The target was a NIPSNAP domain-containing protein from Bacillales, with the sequence: MLYELRIYDVHSGKMKAIQDRFKDHVIPLFMNHGMKVLRFWEDADEANNRLYYLVEHADMQTRNLNYDRFRNDPEWIEVKRISELEGPIVYKQESVFLKNTDFFDNI

The starting design was a helical minibinder of 71 residues: PSLIAGLAGADVDDEEFSRLVELVLRSPAATRADREALYRIARRTMARDGNRNSEVRVVARILERKLGLSQ

Co-folded model of the target and the binder:
């Protein structure tokens, strides 16, 4: 299993908008493209205005295939376009790719 | 003053709907009444045409959240 921790730096005042976009559109779209989201967190220091989420993939090749399909999905393209007509929501995205350790029962 | 509030009862085609979306969602002058009118147009279009137009569905969902109509 490969895990991807995705980190969004969110524009001021847009935290509800990004969470609504995930809830209403992106989580179902990820599922349709074979990407299982395990958990979301906000940064505990609200001044950082960051959203974290963890995605499970079979391996890096599967991740790249599935994410490329999602990125090119016409429904996602339309959701992104419309949700950002009032301005961009996220200004920086990072991914940290992780594998399980052997010493602990994990996710 | 409103951009589209007087059009809430109108039937629009896809091109007209897209123009109203741009007018309301891009404009800082858009009021709550404009967003409510666009929402009503979107909901009536979905009732008439079903799931055919993805922009109508997406706009309706976004406006539902902005107007506090769904939690």

The site on the target was largely helical. One stretch supplied K16, D20, K23, D24 and H25, and another supplied P74, E75, E78, V79, R81, I82 and S83, followed by L85 and E86 in a loop. All structures and binding effects described here were predicted by computation, and none was measured in a laboratory. Each variant was made from, and compared with, the best design so far, called the parent. Edits always refer to the binder.

Predicted affinity for the R61K variant went down. The edit kept a positive charge in helix 3 while exchanging a guanidinium group for an amine. Neither design could be placed reliably on the target, so contacts offered no explanation.

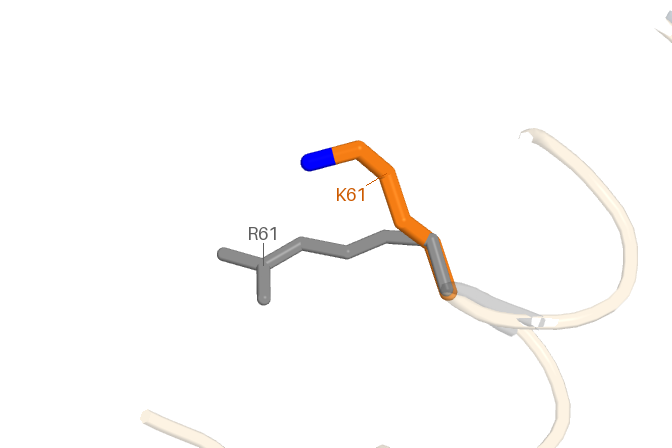
R61K with the old binder laid onto the new pose, the old side chain gray and the new one orange; target residues, blue in close-ups, are too distant to be drawn here. Throughout, dashed lines are the polar contacts of just the one model drawn; a bond that most other predictions lack is treated as absent in the text.

The binder bearing E55W and V58L was predicted to engage the target less tightly than the parent did. Both edits added hydrophobic bulk to helix 3, and the first also removed a negative charge. The binding mode remained uncertain, and neither edit could be blamed individually.

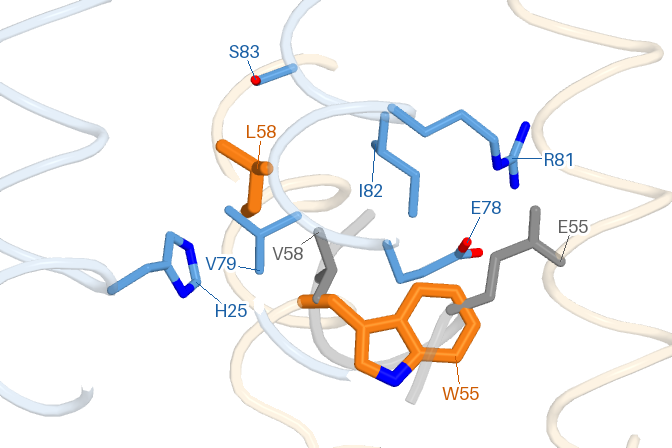
E55W and V58L, with target residues H25, E78, V79, R81, I82 and S83.

With Q71R, binding was expected to decrease relative to the parent. This edit put a positive side chain at the end of the C-terminal loop, but there was again no dependable complex to interpret. The starting design remained the parent.

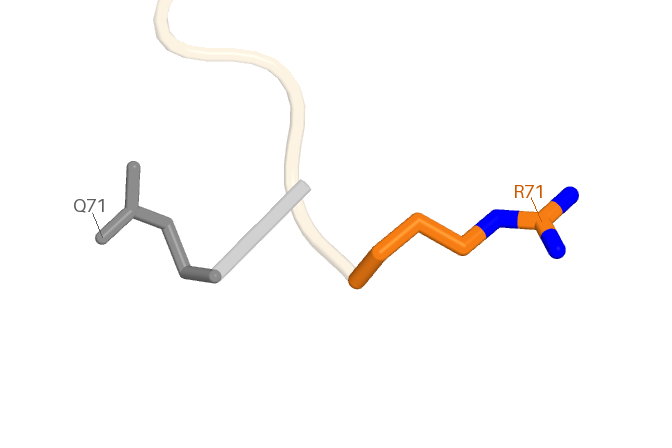
Q71R with the old binder laid onto the new pose and no target residue near enough to draw.

For S54P with S70L, modelled affinity improved greatly over the parent, and the binder now took up a well-defined position. Its P54, in helix 3, rested against target E78, while its L70, in the terminal loop, only grazed target D24. Proline restricts the backbone and often suits the start of a helix, so it may have steadied helix 3, although neither edit was tested alone. Both were carried forward.

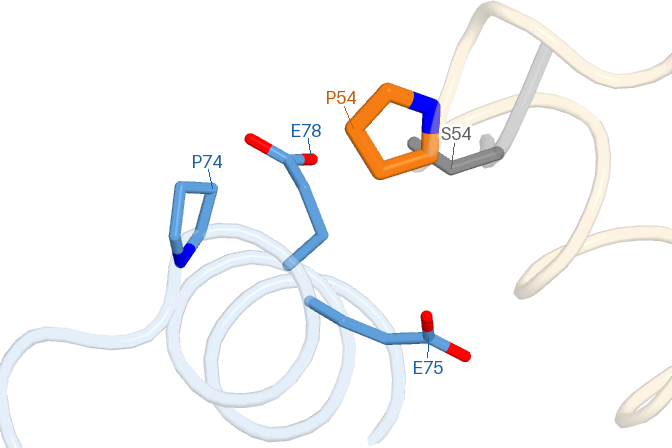
S54P, with target residues P74, E75 and E78.

Predicted affinity for the R61A variant fell sharply. In the parent, R61 of helix 3 lay against target H25, whereas the alanine variant had no reliable placement. A methyl group probably could not reach the histidine ring as the long arginine side chain had.

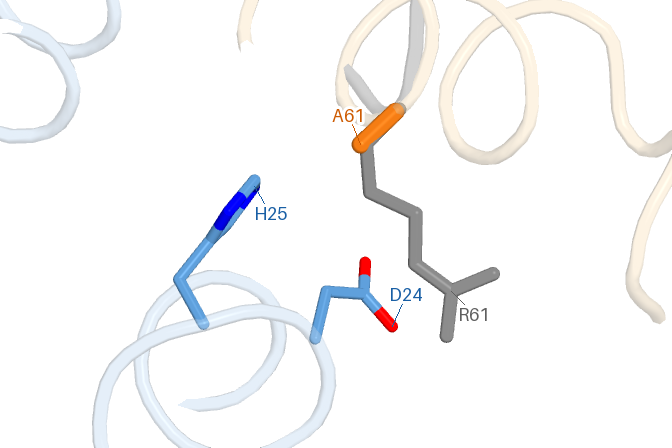
R61A laid onto the earlier design's pose, with target residues D24 and H25.

The binder bearing R26M and K66T was predicted to engage the target far less tightly than the parent did. Binder R26, in helix 1, had brushed target L85, and K66, in helix 3, had formed a salt bridge with target E86. With both positive charges removed, the complex became uncertain. Loss of the bridge may have contributed, but this variant could not separate the edits.

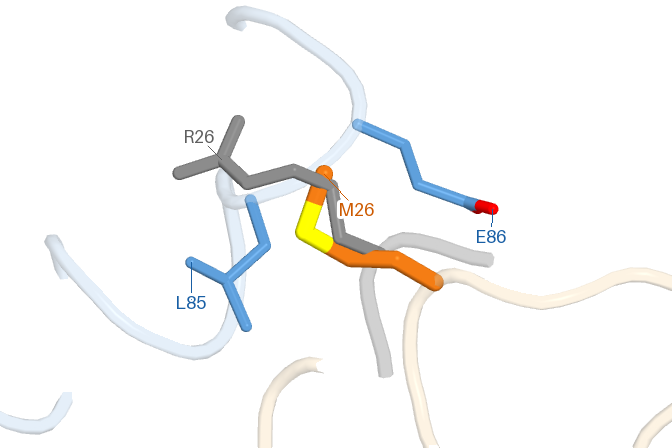
R26M, with target residues L85 and E86.

With R61H, binding was expected to decrease greatly. The arginine's contact with target H25 gave way to an unresolved binding mode. Histidine is planar, like the tip of arginine, but it is shorter and mostly neutral, which suggested that this position needed reach, charge or both.

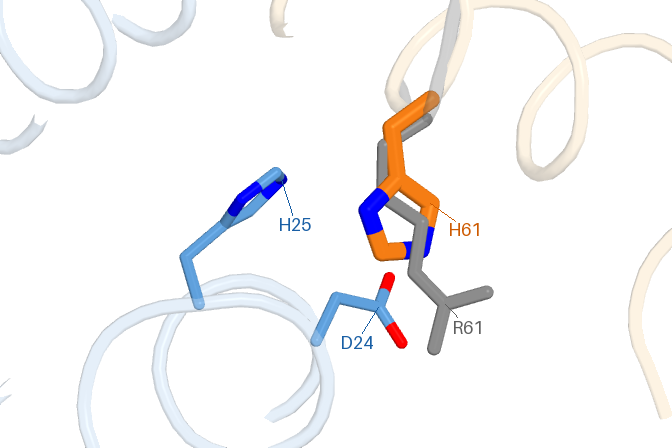
R61H, with target residues D24 and H25.

For R26Y with R61N, computed affinity was much diminished versus the parent. An aromatic ring replaced the arginine near target L85, a short amide replaced the one against target H25, and the binder could no longer be positioned with confidence. The result agreed with the other losses at position 61, though the tyrosine may have shared responsibility.

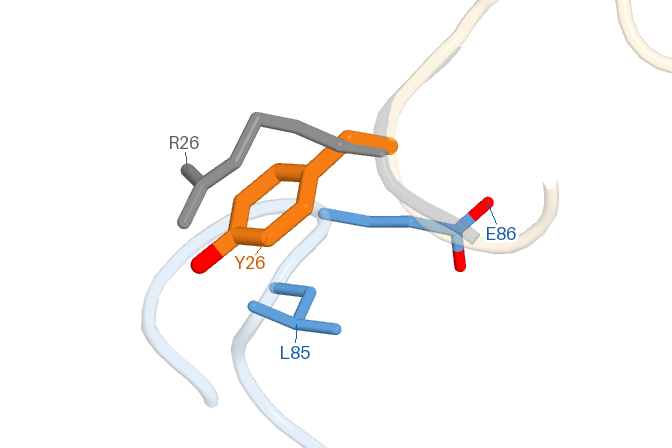
R26Y laid onto the earlier design's pose, with target residues L85 and E86.

Predicted affinity for R26M alone dropped steeply. Methionine made fuller contact with target L85 than arginine had, but binder E22 lost its salt bridge to target R81. Positions 22 and 26 lie about a turn apart in helix 1, so arginine may have helped to orient the glutamate. This edit was thus enough to cause a large loss without K66T.

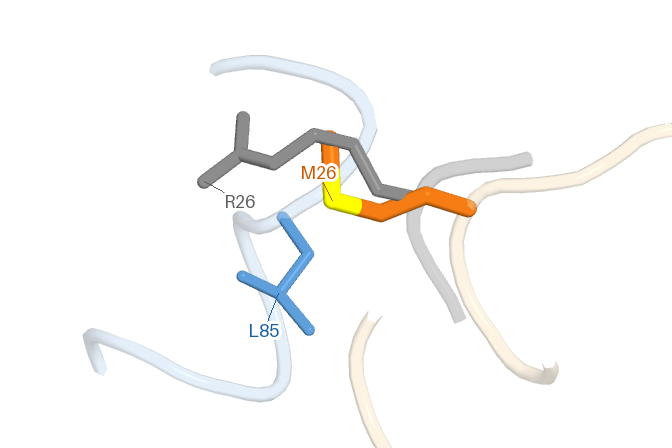
R26M, with target residue L85.

The binder bearing R26V was predicted to hold the target less tightly than the parent did. Valine also turned the glancing contact with target L85 into a closer one, and the bridge from binder E22 to target R81 again disappeared. The added hydrophobic contact apparently did not repay the loss of that charge pair.

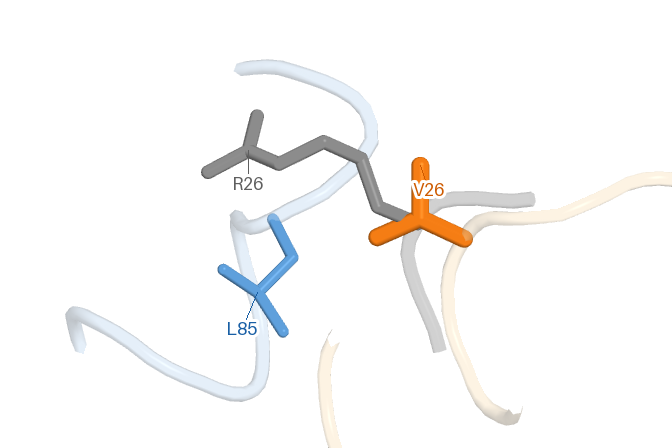
R26V, with target residue L85.

With V21W, binding was expected to fall far below that of the parent. Binder V21, in helix 1, had made only marginal contact with target L85, and the tryptophan variant yielded no trustworthy complex. The indole ring may have been too large for the available space.

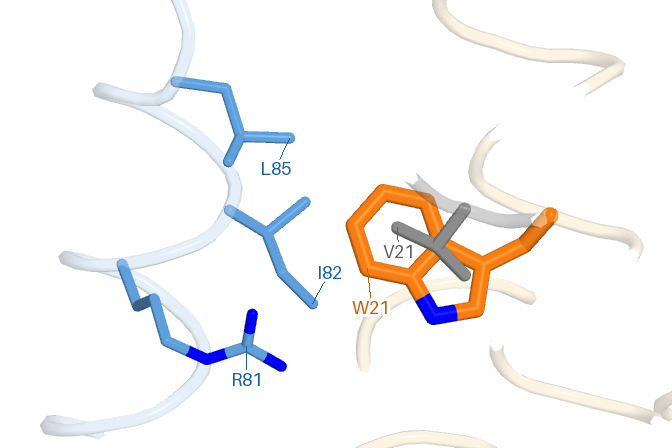
V21W, with target residues R81, I82 and L85.

For R26W, modelled affinity was greatly diminished. The light contact between arginine and target L85 was replaced by an uncertain binding mode. Like methionine and valine, tryptophan removed the positive charge, and its bulk may have added a further penalty. The parent still carried only S54P and S70L.

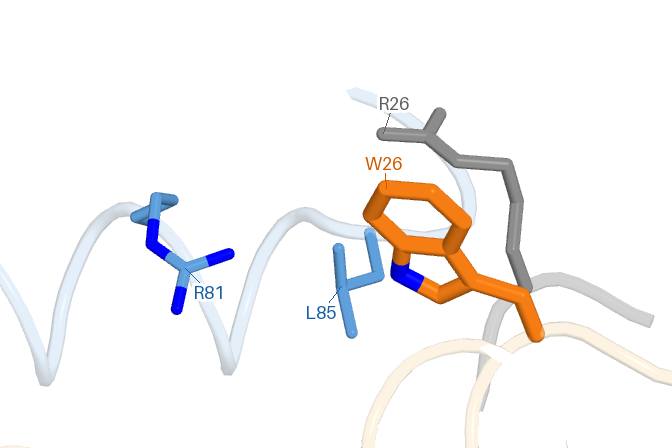
R26W, with target residues R81 and L85.

Predicted affinity for the L25F variant went up. Leucine at this helix 1 position had leaned on target L85, whereas phenylalanine covered both I82 and L85. Binder R26 also settled more closely against L85. The broad, flat ring probably matched this hydrophobic patch better than leucine did, and L25F was carried forward.

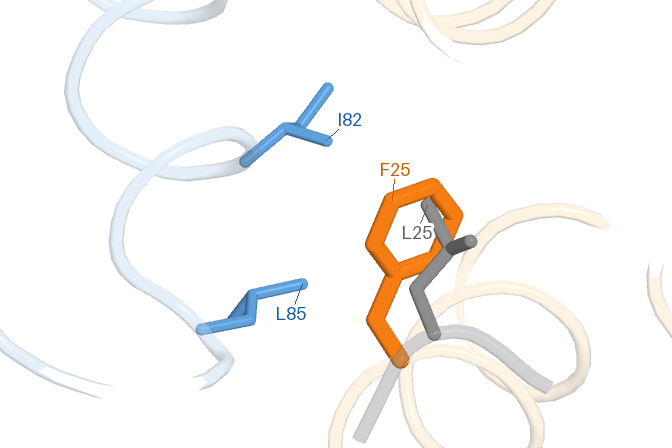
L25F, with target residues I82 and L85.

The binder bearing V59K was predicted to engage the target far less tightly than the new parent did. Binder V59, in helix 3, had sat against target I82, and with lysine there the complex was poorly defined. A long, charged side chain was probably hard to accommodate beside the nonpolar isoleucine.

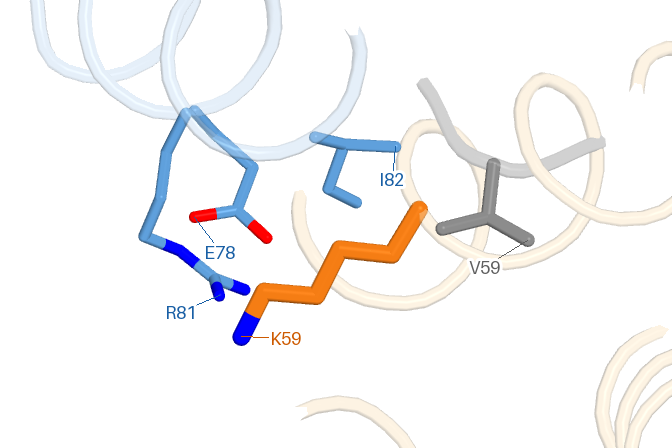
V59K, with target residues E78, R81 and I82.

With V59A, binding was expected to increase relative to the parent. Alanine kept only a faint contact with target I82, but binder V21 now fitted against I82 and binder E22 against target L85. In exchange, binder R26 eased away from L85, and binder P54 from target E78. The smaller side chain may have let helix 1 seat itself better on the hydrophobic patch. V59A was kept in the parent.

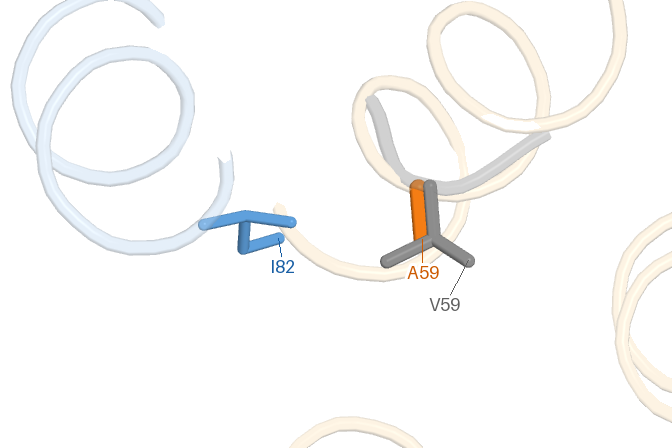
V59A, with target residue I82.

For R26K, computed affinity stayed at about the parent's level. Lysine lay closer against target L85 than arginine had, and binder P54 regained its contact with target E78. Binder E22 drew back from L85 but kept its bridge to target R81. Although the parent had changed since the hydrophobic replacements, the contrast suggested that position 26 favored a long, positive side chain. The edit was not adopted.

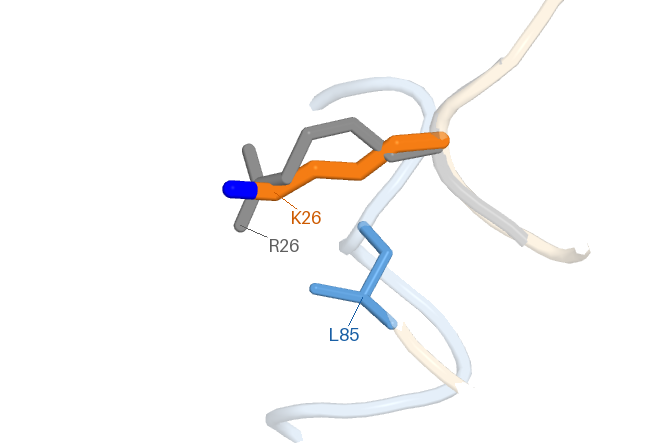
R26K, with target residue L85.

Predicted affinity for the E22D variant stayed about the same. The shorter aspartate preserved the salt bridge with target R81 but gave up the contact with target L85, which binder R26 now approached more closely. The negative charge appeared to matter more than side-chain length, and the parent kept E22.

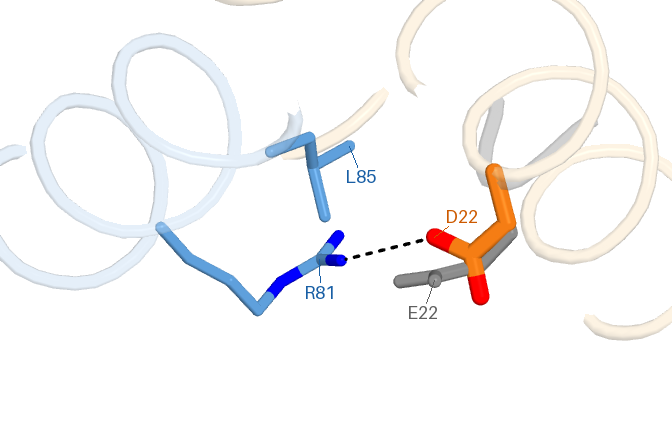
E22D, with target residues R81 and L85.

The binder bearing F25L and R65N was predicted to engage the target much less tightly than the parent did. Leucine only skimmed target I82, L85 and E86, where phenylalanine had fitted closely against the first two. Binder R65, in helix 3, had lain along target D20 and formed salt bridges with D20 and D24, despite the like charge of nearby K23. Asparagine made only slight contact with target K16, D20 and D24.

Binder R61 gained close contact and a salt bridge with target D24, and binder R26 replaced E22 against target L85, but these shifts did not compensate. Both edits plausibly contributed, since one reversed an earlier gain and the other removed charge pairing, but R65N was not tested alone.

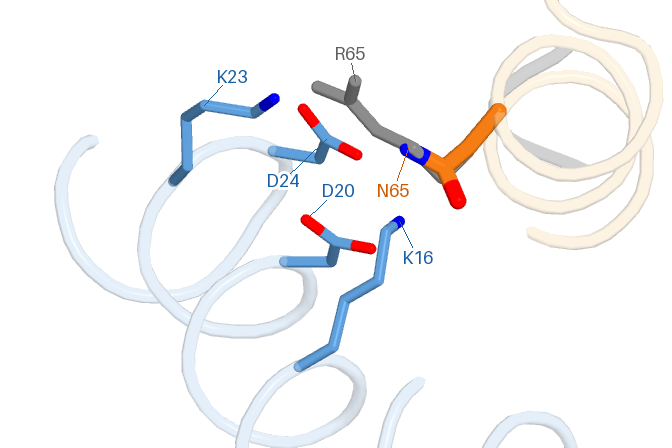
R65N, with target residues K16, D20, K23 and D24.

With K66H and L70F, binding was expected to decrease relative to the parent. The salt bridge from binder K66 to target E86 and the light touch of binder L70 on target D24 were lost, and neither new ring found a stable partner. Binder R65 also lost its bridge to target D20. New contacts from binder P54 and R61, to target E78 and D24 respectively, apparently did not offset the lost charge pairs. The effects of the edits could not be separated, and neither was kept.

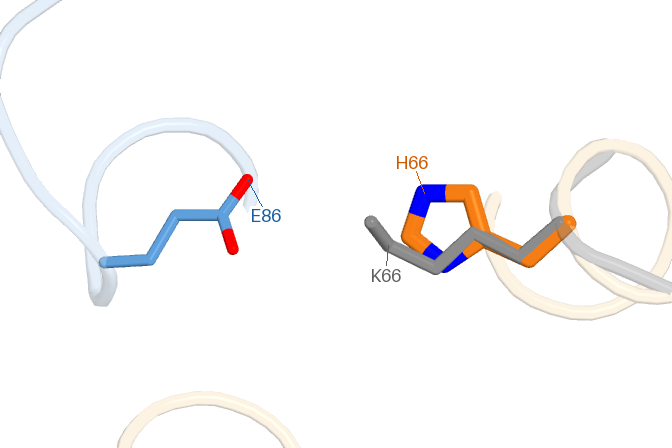
K66H, with target residue E86.

The best design overall carried L25F, S54P, V59A and S70L. It was predicted to bind far better than the starting design, through a confidently modelled interface, and had the sequence: PSLIAGLAGADVDDEEFSRLVELVFRSPAATRADREALYRIARRTMARDGNRNPEVRVAARILERKLGLLQ

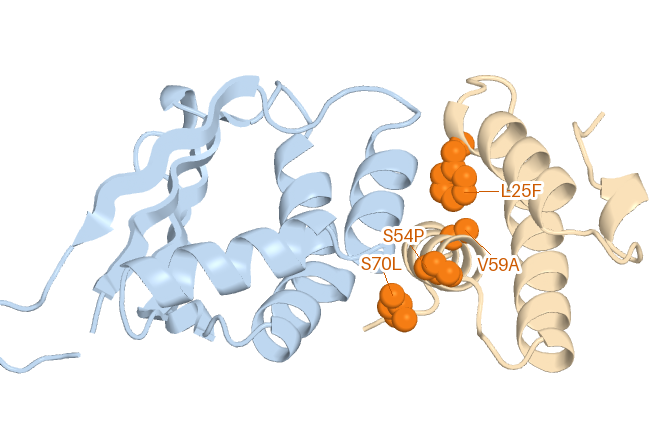
The whole final complex, with the target pale blue, the binder pale orange and the side chains that differ from the start as orange spheres.

The predictions favored a binder that covered the target's hydrophobic patch and paired with the charges around it. From binder helix 1, an aromatic F25 spanned target I82 and L85, while a compact V21 met I82. From helix 3, V58 lay against target E75, E78, V79 and I82, and I62 against I82 and S83. Position 59 did best with a small alanine. Binder P54 met target P74 in the final complex, although its benefit was seen only together with L70.

Around this center, the predictions favored an acidic residue at binder position 22 for target R81, a long positive residue at 26, and arginine at 61 against target H25. Binder R65 paired with target D20 and D24, and binder K66 with target E86. Binder R57, which was never varied, paired with target E75, and binder E55 with target R81 despite lying near the target's acidic E78. The changes to avoid were tryptophan at 21, hydrophobic residues at 26, lysine at 59 and replacement of R61, and probably also removal of the positive charges at 65 and 66.